The target was a tetratricopeptide repeat group 5 domain-containing protein from Halomonas, possibly just one domain of it, and the binder was a nanobody.

Target sequence: MRISRTRQTQPKSRKPENIHSDKDIEGILILLIYSGRHEKAEPLFAEARRLLPGVNEDQLNRVAHRFASQLKANGIAW

Starting nanobody: QVQLQESGGGLVQPGGSLRLSCAASGSTSNIVAYGWYRQAPGKQRELVAAIVIIDVTDYADSVKGRFTISRDNAKNTVYLQMNSLKPEDTAVYYCTASLRGEIGPYWGQGTQVTVSS

Backbone model:
């Protein structure tokens, strides 16, 4: 008898094909920062997630940290 | 550096339509978002519409349903289709482009839109 597992382990992918690029995330963050609708970063990032379905959370966090100065300059508490 | 040139402004009757264009030149490969702002005399400049390169859009409440932002990636050009124009839409309209890694956007020189009988 052959114990067969139908488990398919795919090699770990650093960038799944339908994950958003850093550039796309940057564009969304710029759009939201300059909209003037947000006073706090958490609601801004919640909206970013809605606009970027399936966005990788670690990726979003890394990109967002590059905007810390812009968030402060636009009065958005983080 | 990026340069922006607006066109398509003018005088139009209430209820009319105009289409603004903004052509970007220079280091355009780094553009991540375009915007249209407007400023009436004595008023603060306000964001009217914005589009990111994945074609997600955002609009001021006062123009939703009447204005549409779009772009032609091959031409590095963004458009603002303005329908059902009202006198309160009278302003100088400015195109902006935001570049990857830069804090502030680049600004065009502006184009006048006047909605009047």

The site on the target was largely helical. It combined a nonpolar surface (Gly27, Ile28, Ile30, Leu31, Tyr34, Leu51 and Leu52) with charged and polar residues (Asp22, Lys23, Asp24, Glu26, Ser35, Arg37, Arg66 and Gln70). Numbering runs sequentially along each chain and follows no antibody scheme.

Every structure and effect described here was computed, and no binding was measured. Each mutant was compared with its parent, the best design up to that point.

## Mutant 1: V56F

The thing to know about V56F is that it was predicted to weaken the interaction with the target. In the parent, Val56 of CDR2 packed against the target's Ile28 and Leu51. Phenylalanine is also nonpolar, but its ring may have been too large here. The mutant could not be placed reliably, so its contacts were unknown.

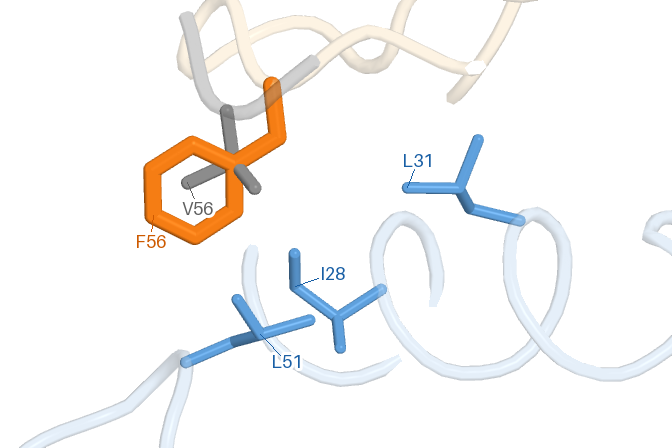
V56F is shown with target Ile28, Leu31 and Leu51, the old side chain in gray, the new one in orange and the target's residues in blue. Only one of the repeated predictions is pictured each time, with dashes for its possible hydrogen bonds; the text follows the consensus of the predictions, so the two can differ.

## Mutant 2: I53E/V56W

In silico, the affinity of I53E/V56W declined relative to the parent. Ile53 of CDR2 had rested against the target's Lys23. Glutamate might in principle pair with that lysine, but it offers less nonpolar surface, and tryptophan added still more bulk at 56. No dependable pose emerged, and the effects could not be separated.

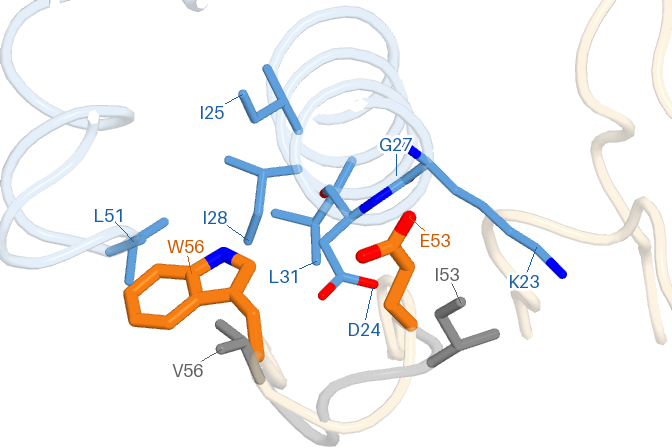
I53E/V56W is laid onto the parent's pose, near target Lys23, Asp24, Ile28 and Leu51.

## Mutant 3: V52F/E102T

Per the model, V52F/E102T probably lowered affinity by a large margin. Val52 of CDR2 had sat against the target's Gly27, Ile28 and Leu31, while Glu102 of CDR3 made a backbone hydrogen bond to the target's Gln70. Glycine lets a partner approach a helix closely, perhaps leaving no room for a ring. The pose was uncertain, however, and E102T may have contributed.

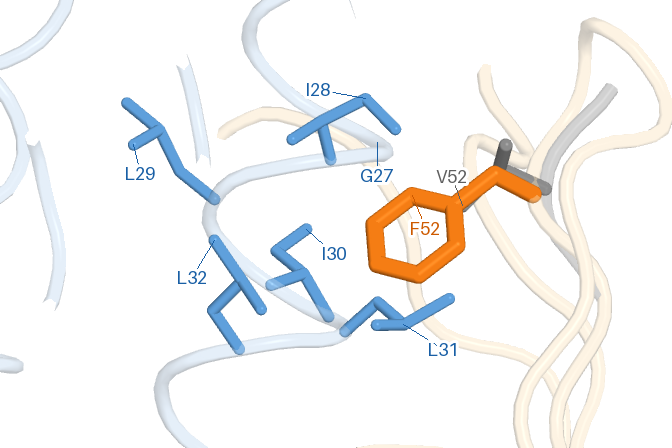
V52F is laid onto the parent's pose, facing target Gly27, Ile28 and Leu31.

## Mutant 4: V56F/I103W

The model suggested that V56F/I103W left affinity lower than before. Ile103 of CDR3 had packed against the target's Gln70 and made backbone hydrogen bonds to that residue and to Tyr34. The mutant's placement was unreliable, and since V56F had already fared worse alone, little could be learned about the tryptophan.

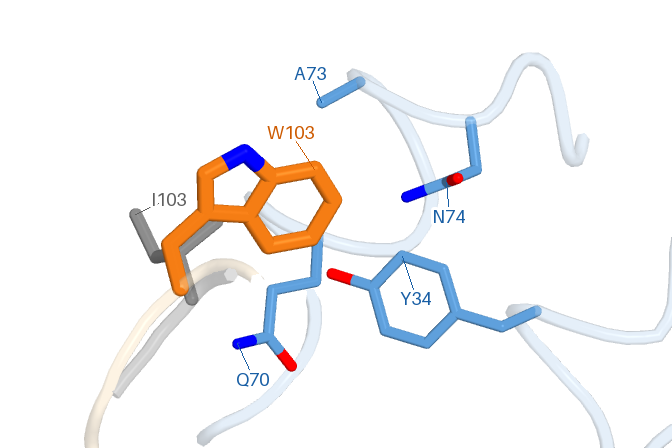
I103W is laid onto the parent's pose, beside target Tyr34 and Gln70.

## Mutant 5: S98T/R100I

The point about S98T/R100I is that it was expected to weaken the interaction. In CDR3, Ser98 had touched the target's Ile30, and Arg100 had packed against the target's Glu26 and formed a salt bridge with it, while lying near the like charge of Arg66. Isoleucine removed both the attraction and the repulsion, and may have suited these polar surroundings poorly. Without a trustworthy pose, neither substitution could be singled out.

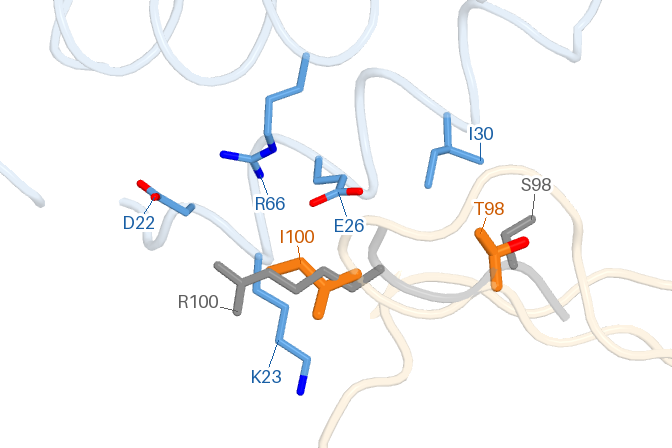
S98T/R100I is shown with target Glu26, Ile30 and Arg66.

## Mutant 6: R100K/I103T

In silico, the affinity of R100K/I103T fell below the parent's. Lysine kept the positive charge at 100, and with it the potential both to pair with the target's Glu26 and to repel its Arg66. Threonine offered less nonpolar surface than the isoleucine that had met the target's Gln70. The binding geometry remained unresolved.

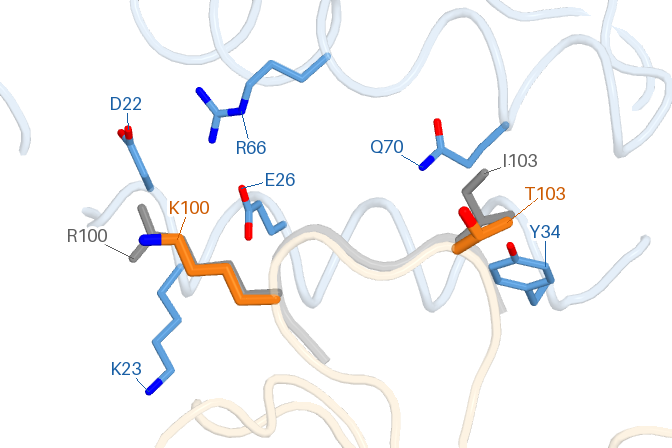
R100K/I103T is shown with target Glu26, Tyr34, Arg66 and Gln70.

## Mutant 7: V56I/R100K

Per the model, V56I/R100K probably reduced affinity sharply. Isoleucine added just one carbon to the valine that faced the target's Ile28 and Leu51, and lysine preserved the charge that had paired with its Glu26. Conservative as both were, the model found no convincing pose, so the size of the drop went unexplained.

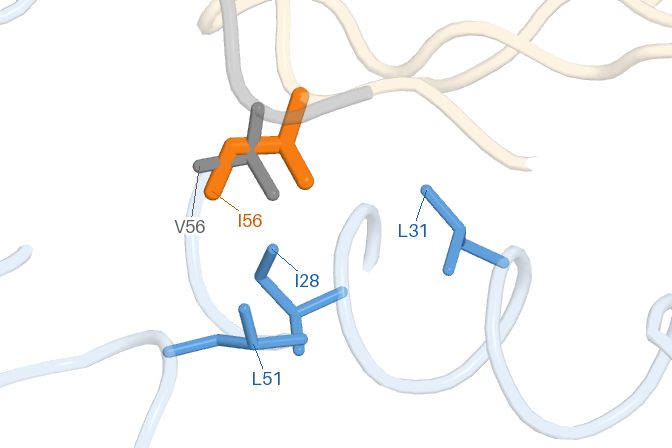
V56I is shown with target Ile28, Leu31 and Leu51.

## Mutant 8: V56T

The model suggested that V56T left affinity lower than the parent's, and gave no firm placement. Threonine has nearly the shape of valine, with a hydroxyl in place of a methyl group. Taken with V56F, this implied that the target's Ile28 and Leu51 preferred a partner both compact and nonpolar.

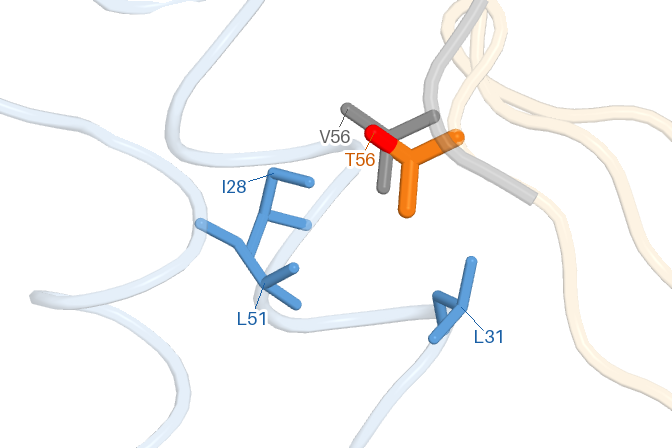
V56T is shown with target Ile28, Leu31 and Leu51.

## Mutant 9: I54L

What matters about I54L is that it was predicted to weaken the interaction. Ile54 of CDR2 had packed against the target's Asp24 and Ile28. Leucine is equally large but branches one carbon farther from the backbone, so shape may have mattered here, although the pose was too doubtful to show how.

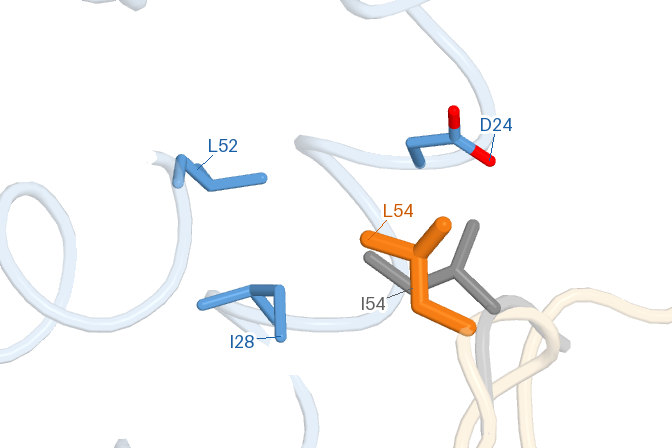
I54L is shown with target Asp24, Ile28 and Leu52.

## Mutant 10: V52Y/I53S

In silico, the affinity of V52Y/I53S dropped far below the parent's. Tyrosine put a ring where valine had met the target's Gly27, Ile28 and Leu31, and serine removed most of the side chain that had leaned on its Lys23. The result echoed the mutant carrying V52F and was consistent with crowding at 52, but there was neither a reliable pose nor a single substitution to confirm it.

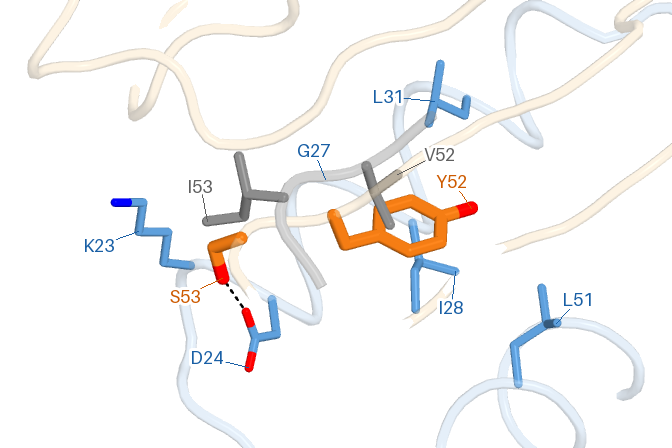
V52Y/I53S is shown with target Lys23, Gly27, Ile28 and Leu31.

## Mutant 11: S98D

Per the model, S98D probably did not alter affinity appreciably. Aspartate packed against the target's Ile30 as serine had, while the binder's Ile103 lost its backbone hydrogen bond to the target's Gln70. Position 98 apparently tolerated a small charged residue, but the substitution was not kept.

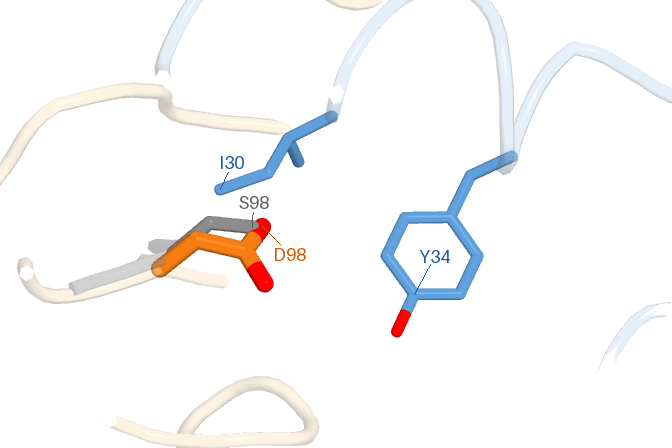
S98D is shown with target Ile30 and Tyr34.

## Mutant 12: S29T/A33K

The model suggested that S29T/A33K left affinity much lower than before. In CDR1, Ser29 had made a backbone hydrogen bond to the target's Lys23, and Ala33 had only grazed its Gly27. Threonine could in principle keep a backbone bond, whereas a long, charged lysine might be hard to accommodate near the helix. That remained a guess, since the substitutions came together and the pose was unsettled.

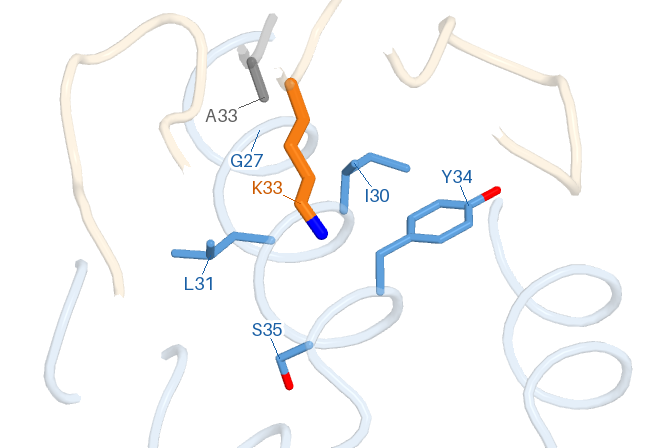
A33K is shown with target Gly27, Ile30, Leu31 and Tyr34.

## Mutant 13: S98N/R100Q

The thing to know about S98N/R100Q is that it was predicted to strengthen the interaction. Asn98 kept the contact with the target's Ile30. Gln100 packed against the target's Lys23, giving up arginine's salt bridge to Glu26 but also its proximity to the like-charged Arg66. The binder's Gly101 gained a backbone hydrogen bond to that same Glu26.

A neutral, polar side chain may have suited this mixed-charge patch better than arginine, lysine or isoleucine, though the credit belonged to the pair. This mutant became the parent.

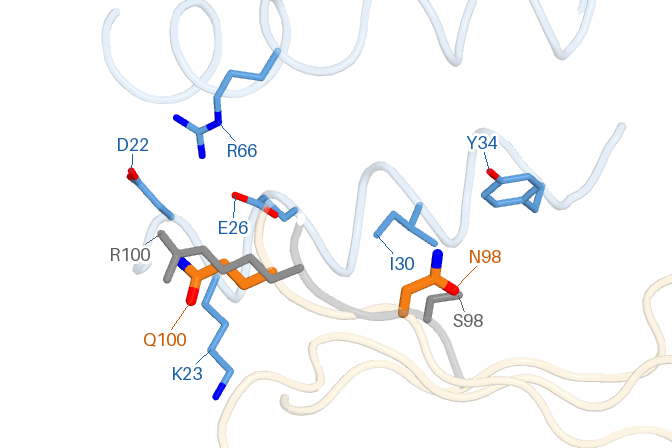
S98N/R100Q is shown with target Lys23, Glu26, Ile30 and Arg66.

## Mutant 14: G101Y/I103P

In silico, the affinity of G101Y/I103P improved over the new parent's. Tyr101 retained the backbone hydrogen bond to the target's Glu26 and added packing against its Arg66, plausibly because aromatic rings lie well against arginine. Pro103 scarcely reached the target's Gln70, against which isoleucine had packed. The new contact may have outweighed that loss, or proline may have stiffened the loop. Both substitutions were carried forward.

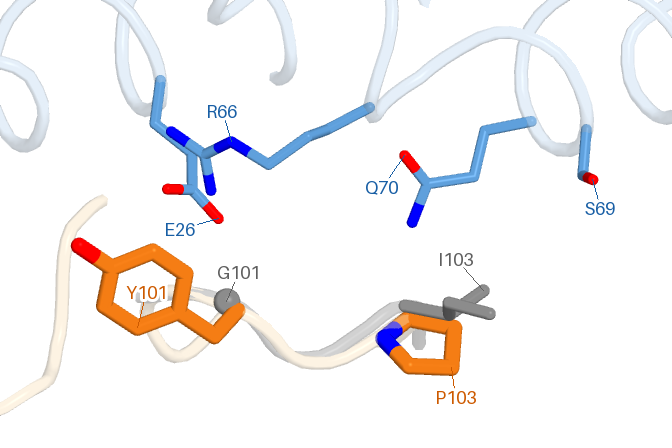
G101Y/I103P is shown with target Glu26, Arg66 and Gln70.

## Mutant 15: V52T

Per the model, V52T probably boosted affinity greatly, and it joined the parent. Threonine packed against the target's Gly27, Ile28 and Leu31 just as valine had, so the contacts did not explain the gain. It did preserve the compact, branched shape that the aromatic replacements lacked. The same exchange had been unfavorable at position 56, a reminder that a substitution's effect depends on its surroundings.

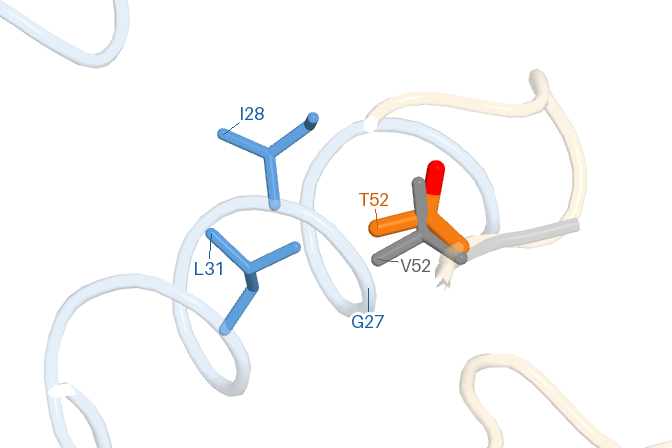
V52T is shown with target Gly27, Ile28 and Leu31.

## Mutant 16: V56L/Y101V

The model suggested that V56L/Y101V left affinity far lower than the parent's. Leu56 still touched the target's Ile28 and Leu51, and Val101 kept the backbone bond to its Glu26, but the packing against its Arg66 disappeared. The binder's Ala50 also lost contact with target Leu31, as did its Ile54 with target Ile28. Leucine may have displaced CDR2 while valine fell short of the arginine, and either could have driven the decline.

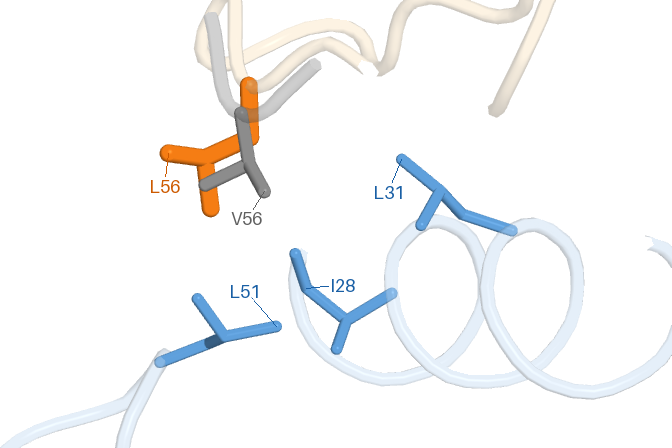
V56L is shown with target Ile28, Leu31 and Leu51.

## The resulting design

The best design was mutant 15, carrying V52T/S98N/R100Q/G101Y/I103P. Its interface was modelled with confidence, and its predicted affinity was far higher than the starting nanobody's.

Final sequence: QVQLQESGGGLVQPGGSLRLSCAASGSTSNIVAYGWYRQAPGKQRELVAAITIIDVTDYADSVKGRFTISRDNAKNTVYLQMNSLKPEDTAVYYCTANLQYEPGPYWGQGTQVTVSS

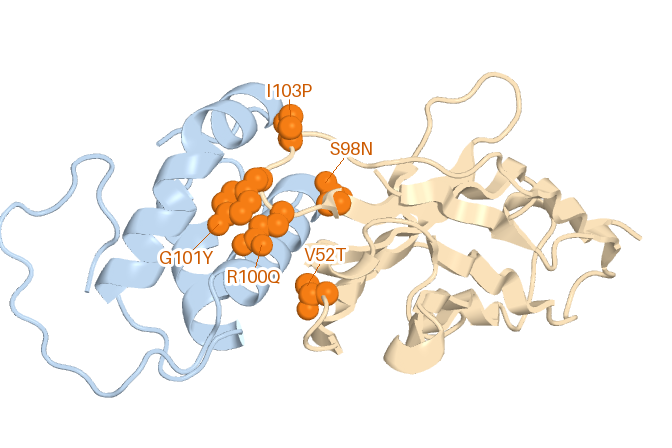
The whole final complex is shown with the target in pale blue, the binder in pale orange and the side chains that differ from the start as orange spheres.

## What the target wanted

The predictions favored a close-fitting CDR2 over the target's Gly27, Ile28, Leu31 and Leu51, with threonine at 52, isoleucine at 54 and valine at 56. The binder's Ala50 and Asp58 also met target Leu31, and Asp58 formed a salt bridge with Arg37, though neither was varied. The binder's Ser29, Val32 and Ile53 gathered around target Lys23.

In CDR3, the predictions favored a small polar residue at 98 beside target Ile30, neutral glutamine at 100 against Lys23 and Glu26, and tyrosine at 101, with its backbone bonded to Glu26 and its side chain against Arg66. Proline was accepted at 103, and close contact with target Gln70 appeared dispensable.

The clearest changes to avoid were a ring or a hydroxyl at 56 and leucine at 54. On evidence from paired substitutions only, the predictions also argued against other larger residues at 56, aromatics at 52, polar residues at 53, lysine at 33 or 100, and giving up the tyrosine at 101.